Student: The target is a glutaredoxin domain-containing protein from Chloroflexus: MAWQLTLYSAADCDDTAQTRALLHERQIVFHEHSIDHDPVAEQFVVFINGGYRSTPTLVFAAGRFKLVVTEPTEAELETALQIAAGLPPAH

The starting nanobody, numbered sequentially along its chain, is: QVQLVESVGGLVQPGDSLRLSCAASGPSFSGLSFAWFRQVPGKEREFVSHINSNGKTKYADSVEGRFTISRDSAKRTVYLQMNTLAPEDTAAYYCAADSRIDIGNFRIILDASWGQGTLVTVSS

Computed backbone of the complex, before any changes:
Amino acid sequence: MAWQLTLYSAADCDDTAQTRALLHERQIVFHEHSIDHDPVAEQFVVFINGGYRSTPTLVFAAGRFKLVVTEPTEAELETALQIAAGLPPAH
Amino acid sequence: QVQLVESVGGLVQPGDSLRLSCAASGPSFSGLSFAWFRQVPGKEREFVSHINSNGKTKYADSVEGRFTISRDSAKRTVYLQMNTLAPEDTAAYYCAADSRIDIGNFRIILDASWGQGTLVTVSS
């Protein structure tokens, strides 16, 4: 089952650095998008967070589905990985 | 996939009010979350307001107290009531929607849709 992980980040965000370190420690492949200089990414993050410019925001994409978790704890990251592994591809 | 069509905007004077609507067509309305964004030409699109499927709202600081987002399931429409308009509110206004399911701190989201935008001009 293939999913892709994007970490949406902002400069000088301590929570982002902690989340990035956890992803590296667990050898999880991800793409990082800074919202500071990417208006399309910022618009997306604000919309999926209900109007808040929140980072870090993790998006696991699997077909038509996006699993989103914002400012996760280590336990929430583990739960997100388990949920993402169970997401079906489109069809 | 939901299709979104904004109402015709307008030219108004400072201090006037204007109501925008965003009609949603497609298989579902009740599970959608909606937002308004705006864009001044040559500038980045900025967040205006959000309303979730339960009716909870959020506003950008620059419009809070003046703008109100609301939804009407019977009419399958989202509104932006804009009061006390000022020249800095001049922009193209866009509505957006997605389907989402909240599970604790997680959200499962399906495709977003955007309207084509409508111009609001507040004279100086």

Tutor: Every structure and effect here comes from comparing computed predictions, not from measurement.

Student: Is binding to the target diminished in the nanobody's Arg107→Leu/Ile108→Glu/Leu110→Asp variant?

Tutor: Yes, predicted binding is greatly diminished. In the starting design, Arg107 in CDR3 hydrogen-bonds to the target's Asn49, Thr70 and Ile48 backbone, and pairs backbone to backbone with target Val68. Leu110 rests on target Phe65, which Ile108 only grazes. Leucine cannot make arginine's side-chain bonds, and the new acids probably suit this nonpolar patch poorly, but with no reliable bound structure the blame stays shared. The starting design remains our reference.

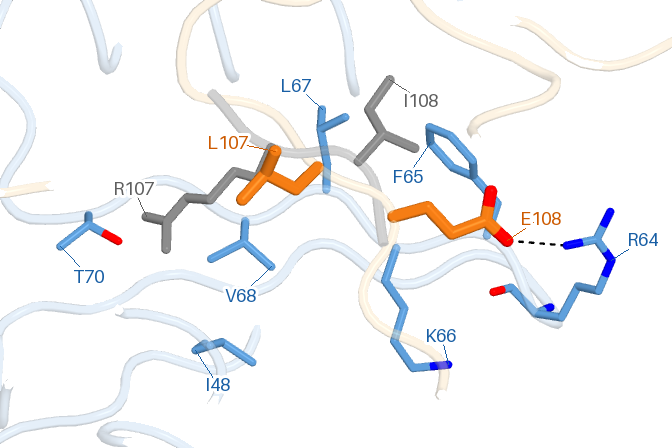
Arg107→Leu and Ile108→Glu near target Ile48, Phe65, Val68 and Thr70, with old side chains gray, new ones orange and target residues blue. Each close-up shows one of several predicted models, with close polar atoms joined by dashes; a bond that most other predictions lack is treated as absent in the text.

Student: Would Ser33→Phe/Arg100→Ser hurt how this binder sticks to the target?

Tutor: Yes, it's predicted to hurt badly, leaving no convincing docked arrangement. In the reference, Arg100 in CDR3 hydrogen-bonds to the backbone of target Phe47 and Ile48 and leans on Ile48. Serine is probably too short to do that. Ser33 in CDR1 just brushes target Phe47, so a bulky ring there might add crowding.

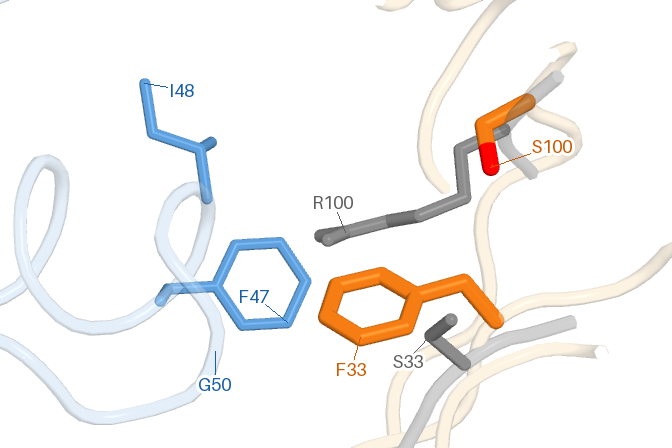
Ser33→Phe and Arg100→Ser beside target Phe47, Ile48 and Gly50.

Student: Should Arg100→Leu on its own be avoided?

Tutor: Yes, predicted binding drops sharply, and the binder can no longer be placed with confidence. Leucine could offer target Ile48 a nonpolar surface, but its side chain cannot donate hydrogen bonds to backbone carbonyls. That suggests arginine's polar tip is what matters.

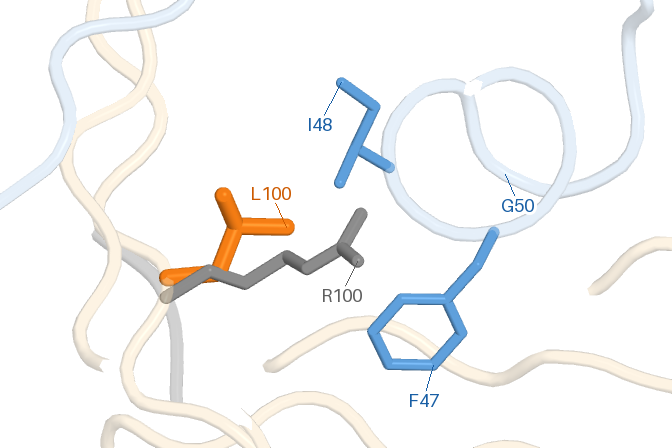
Arg100→Leu beside target Phe47, Ile48 and Gly50.

Student: Is binding diminished in the Ser33→Glu/Asn105→Lys/Ile109→Gly variant?

Tutor: Yes, severely, according to the prediction. The reference's Asn105 hydrogen-bonds to target Glu76, while Ile109 lies against target Ile48 and Val68 and pairs with the backbone of target Lys66. Lysine near a glutamate looks attractive, but glycine removes a hydrophobic side chain and may loosen the loop, and Glu33 puts a charge near target Phe47. No trustworthy complex emerges to tell these effects apart.

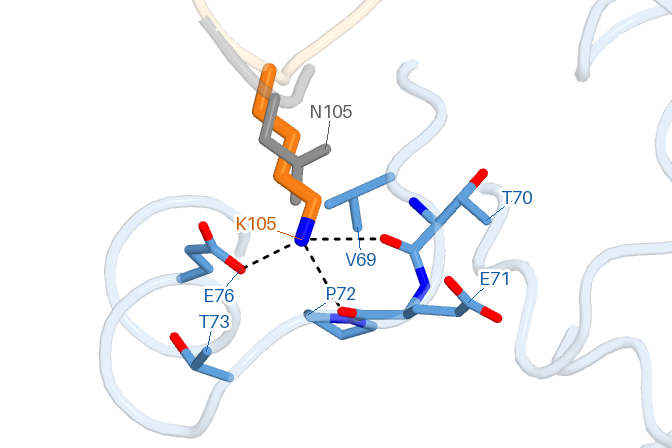
Asn105→Lys near target Thr70, Glu71 and Glu76.

Student: Would Lys58→Gln/Asp98→Tyr/Arg107→Asp hurt the binder's hold?

Tutor: Yes, it's predicted to hurt a great deal, with no dependable binding mode left. In the reference, Lys58 in CDR2 lies along target Gly51 and Tyr52, and Asp98 touches target Phe47. Aspartate at 107 lacks arginine's reach and hydrogen-bond donors, a plausible cause, though the other two mutations may contribute.

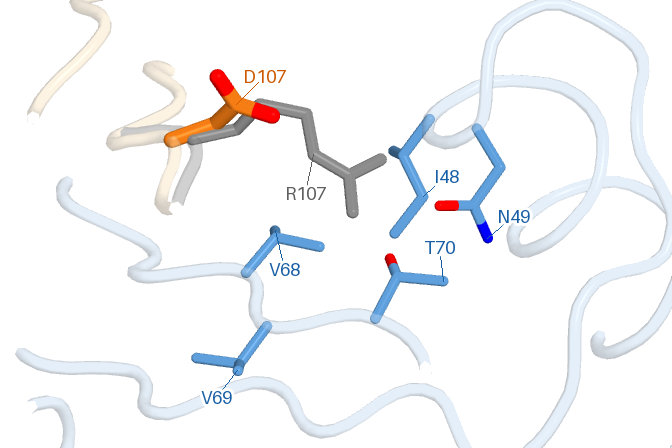
Arg107→Asp among target Ile48, Asn49, Val68 and Thr70.

Student: Should Ser33→Ala/Lys58→Arg be avoided?

Tutor: No, it boosts predicted binding greatly and becomes the reference. Arg58 keeps lysine's contact with target Gly51 and Tyr52 and adds a hydrogen bond to the Gly51 backbone. Glycine leaves its backbone accessible, which may suit arginine's broad, donor-rich tip. Ala33 skims target Phe47 as serine did, and the binder's Phe106 loses touch with target Ile83. The new bond is an appealing explanation, but neither mutation is tested alone.

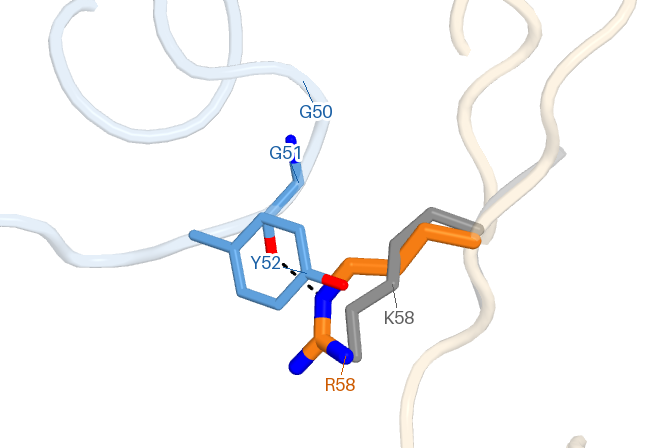
Lys58→Arg against target Gly50, Gly51 and Tyr52.

Student: Is binding diminished in the Ser99→Tyr variant?

Tutor: No, it is predicted to be enhanced, so Tyr99 joins the reference. Neither serine nor tyrosine at this CDR3 position makes lasting contact with the target, and elsewhere the binder's Phe106 slips off target Leu67. The contacts don't explain the gain.

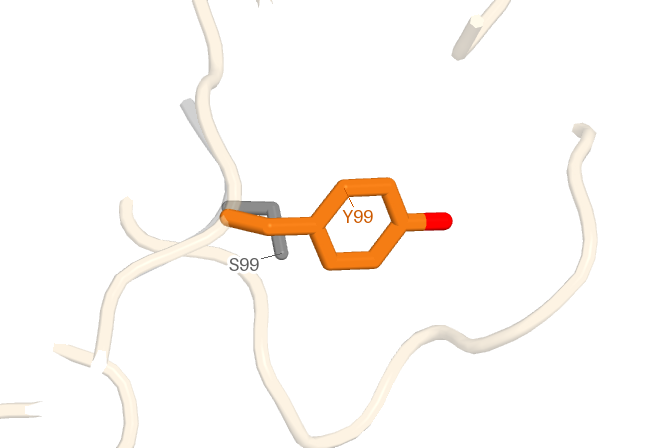
Ser99→Tyr, with no target residue near enough to be drawn.

Student: Would Phe106→Tyr hurt how the binder sticks?

Tutor: No, the prediction shows no real effect, and the reference keeps phenylalanine. Its ring sits between Val69 on a target strand and Glu76, Thr79 and Ala80 on a target helix. Tyrosine holds those contacts, reaches target Ile83 and hydrogen-bonds to the Glu76 backbone. Perhaps that bond only repays the cost of taking a hydroxyl out of water.

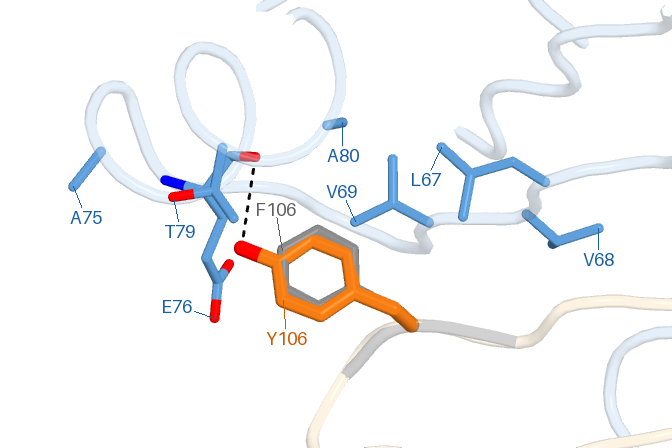
Phe106→Tyr against target Val69, Glu76, Thr79 and Ala80.

Student: Should Arg58→Gln/Phe106→Trp/Leu110→Arg be avoided?

Tutor: Yes, modelled binding falls steeply, and no credible complex forms. Glutamine may not reach the target Gly51 backbone as Arg58 does, and tryptophan needs more room against the helix. Leu110 touches target Arg64 and Phe65 in the reference, so arginine there would bring like charges together. Any of these could contribute.

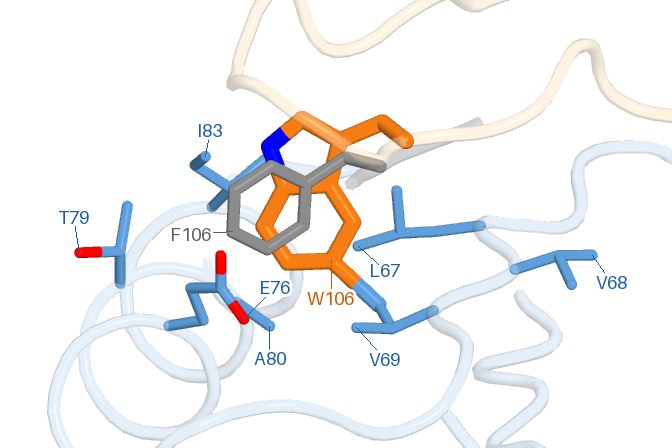
Phe106→Trp near target Leu67, Val69, Glu76 and Ile83.

Student: Is binding diminished in the Ser53→Gly/Arg100→Gln variant?

Tutor: Yes, predicted binding is diminished. Position 53 in CDR2 has no persistent target contact either way. Gln100 loses arginine's bonds to the target backbone and only grazes target Phe47. The binder's Arg107 also loses its bonds to target Asn49 and Thr70 and its packing against Val68. Arg100 may therefore help position the rest of CDR3, although an effect of Gly53 can't be excluded.

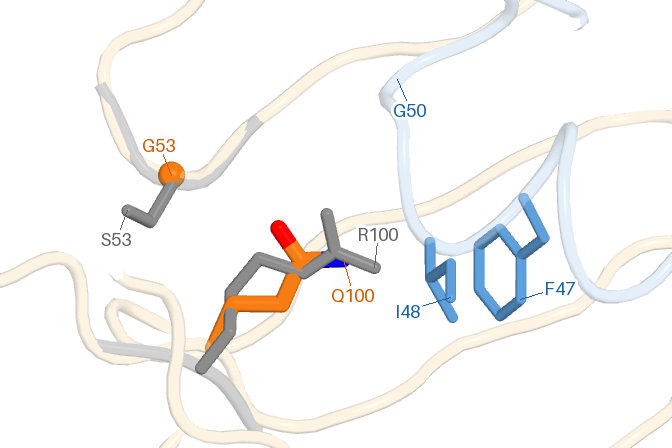
Arg100→Gln and Ser53→Gly with target Phe47, Ile48 and Gly50.

Student: Would Arg100→Ala/Arg107→Asn hurt the binder's grip?

Tutor: Yes, it's predicted to hurt severely, and the binder finds no well-defined placement. In the reference, both arginines hydrogen-bond to the backbone of target Ile48, near the end of a helix, where carbonyls tend to be available. Alanine has no side-chain donor, and asparagine is probably too short to substitute.

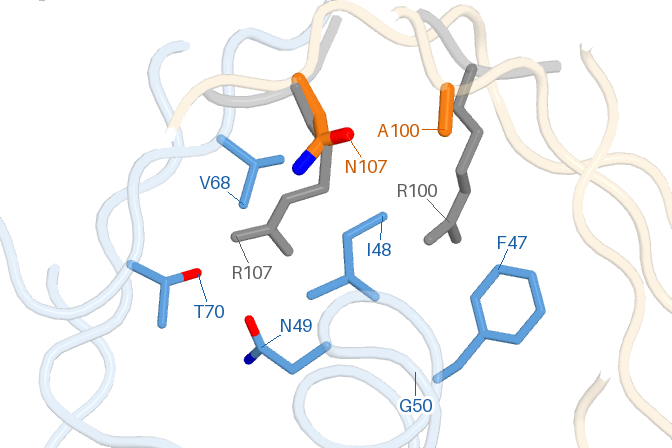
Arg100→Ala and Arg107→Asn around target Phe47, Ile48, Asn49 and Thr70.

Student: Should Ala112→Ile be avoided?

Tutor: Not necessarily; it's predicted to be neutral, so the reference is unchanged. Ala112 in CDR3 scarcely reaches target Phe47, whereas isoleucine settles against both Phe44 and Phe47 of the target. The binder's Phe106 also regains target Leu67. A branched hydrocarbon is a reasonable match for those rings, yet the added contact brings no clear gain.

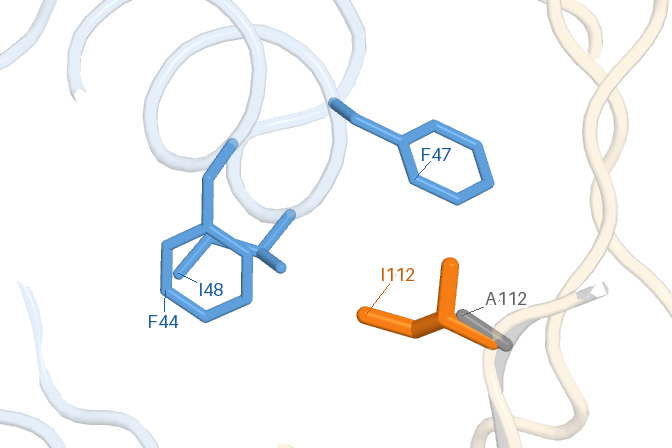
Ala112→Ile beside target Phe44, Phe47 and Ile48.

Student: Is binding diminished in the Asp98→Asn/Phe106→Tyr/Ala112→Ile variant?

Tutor: No, computed binding is enhanced, and all three mutations enter the reference. Tyr106 again bonds to the target Glu76 backbone and reaches Ile83, Ile112 covers target Phe44 and Phe47, and Asn98 stays against that same Phe47. The binder's Ile109 gains contact with target Phe44 and Lys66, while Arg100 keeps only its bond to the target Ile48 backbone.

Tyr106 and Ile112 are each neutral alone, so the gain may come from removing a negative charge beside an aromatic ring, or from the combination. No step isolates Asn98.

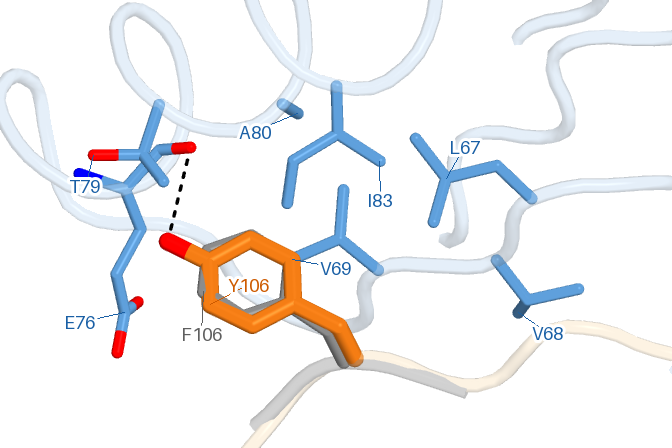
Phe106→Tyr among target Val69, Glu76, Thr79, Ala80 and Ile83.

Student: Would Arg100→Ser/Leu110→Trp hurt how this version sticks?

Tutor: Yes, it's predicted to hurt. Ser100 gives up the bond to target Ile48 and makes no stable contact in its place. Trp110 touches target Phe65 but, unlike leucine, misses Arg64. The binder's Asn105 also loses a bond to the target Thr70 backbone. Both mutated positions shed contacts, so either could be responsible.

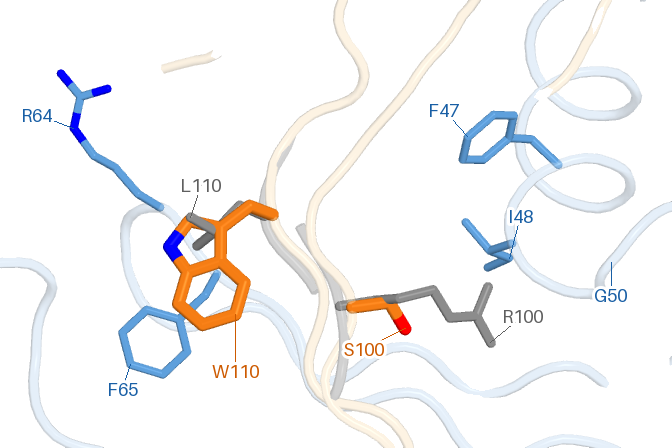
Arg100→Ser and Leu110→Trp with target Phe47, Ile48, Arg64 and Phe65.

Student: Should Tyr106→Trp/Leu110→Tyr be avoided?

Tutor: Yes, expected binding drops. Trp106 covers the same target surface as tyrosine, plus Leu67, but loses the hydrogen bond to the Glu76 backbone. Tyr110 keeps leucine's contacts with target Arg64 and Phe65, and the binder's Ile108 now meets Phe65 too. The missing bond or a poorer fit of the larger rings may outweigh the extra contact.

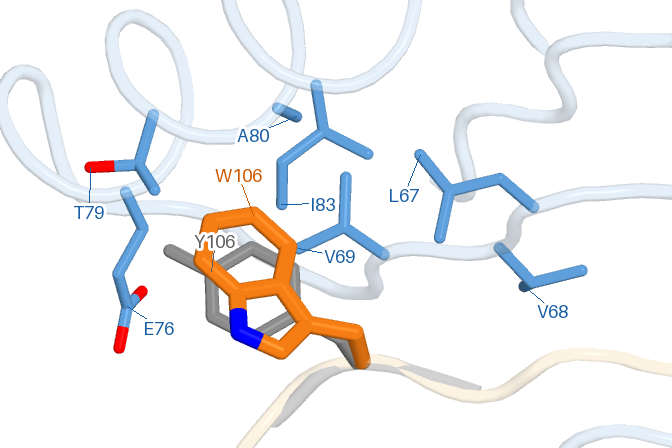
Tyr106→Trp against target Leu67, Val69, Glu76 and Ile83.

Student: Is binding diminished when Arg100→Leu is made in the current reference?

Tutor: Yes, it is predicted to be diminished, though less drastically than in the starting design. Leucine loses the bond to target Ile48 and merely brushes target Phe47. The losses spread: the binder's Phe37 parts from target Phe47, Asn105 loses its bond to target Thr70, and Arg107 its bond to target Asn49. With just one mutation involved, this strengthens the inference that Arg100 steadies the surrounding interface.

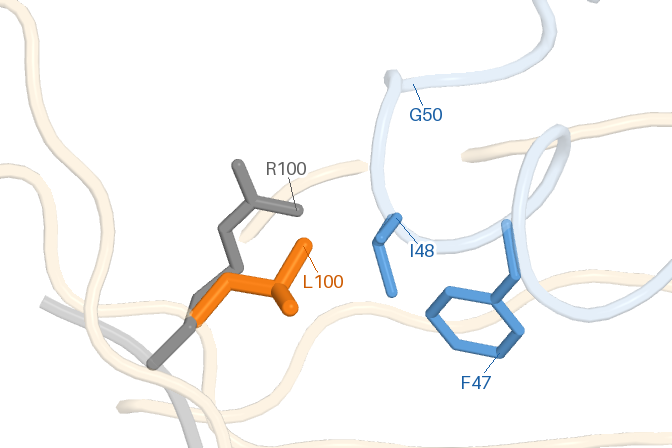
Arg100→Leu near target Phe47, Ile48 and Gly50.

Student: Would Ala97→Phe hurt the binder's hold?

Tutor: Yes, it's expected to hurt. Despite its size, Phe97 in CDR3 hardly touches target Phe47, just like alanine. Elsewhere, the binder's Ile109 loses its packing against target Phe44, Lys66 and Val68, and its Glu44 comes close to the like-charged target Glu42. Binder Arg45 gains a hydrogen bond to target Gln43, and binder Asp111 a salt bridge to target Arg64, but these apparently don't compensate. The ring may be displacing the loop.

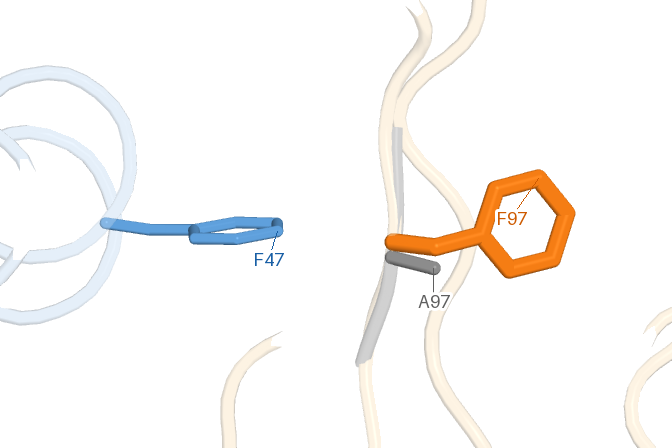
Ala97→Phe beside target Phe47.

Student: Should Ala97→Tyr/Asn98→Trp be avoided?

Tutor: Yes, predicted binding plunges, and no reliable complex remains. In the reference, Asn98 already lies against target Phe47, with Ala97 at its fringe. Two large rings probably overfill that space or distort the base of CDR3.

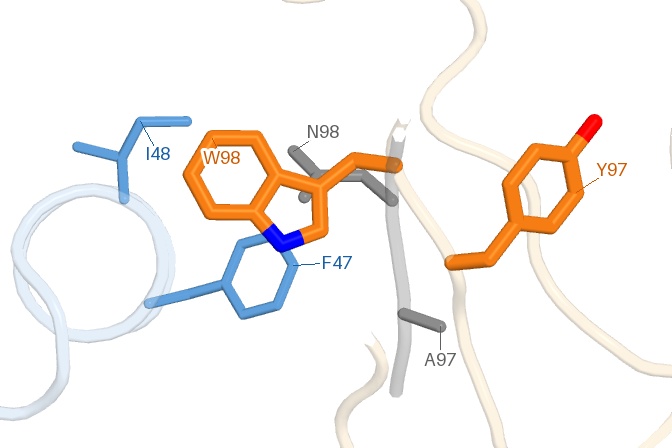
Ala97→Tyr and Asn98→Trp near target Phe47 and Ile48.

Student: Which design comes out best overall?

Tutor: The one carrying Ser33→Ala/Lys58→Arg/Asp98→Asn/Ser99→Tyr/Phe106→Tyr/Ala112→Ile. It is predicted to bind far better than the starting design, with a confidently modelled interface.

Its sequence is: QVQLVESVGGLVQPGDSLRLSCAASGPSFSGLAFAWFRQVPGKEREFVSHINSNGKTRYADSVEGRFTISRDSAKRTVYLQMNTLAPEDTAAYYCAANYRIDIGNYRIILDISWGQGTLVTVSS

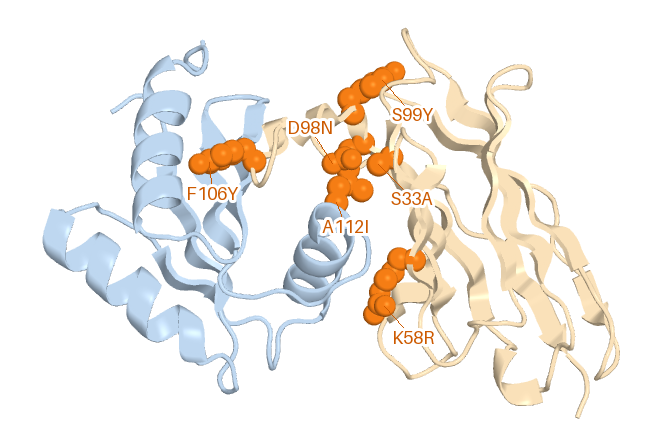
The whole final complex, with the target pale blue, the binder pale orange and side chains that differ from the start as orange spheres.

Student: So what does this target want from a binder?

Tutor: The predictions favor long hydrogen-bond donors aimed at the target backbone from Phe47 to Gly51. Binder Arg100 is the clearest case, since every variant replacing it fares worse. Arg107, bonding to target Ile48, Asn49 and Thr70, and Arg58, bonding to target Gly51, also look important, though they only change alongside other positions.

They also favor a snug, largely uncharged cradle for target Phe47, formed by binder Ala35, Phe37, Ala96, Asn98 and Ile112. Along the target strand, the favored design pairs backbones through binder positions 107 and 109 and keeps the aliphatic Ile109 and Leu110. At binder position 106, phenylalanine or tyrosine suits the surface between target Val69 and the Glu76 helix. Tyr99 helps for reasons the contacts don't reveal.

The predictions argue against shortening the arginines or putting a large ring at binder position 97. With less certainty, because those mutations come in groups, they also disfavor large rings at 98, tryptophan at 106, glycine at 109, and charged or aromatic side chains at 110.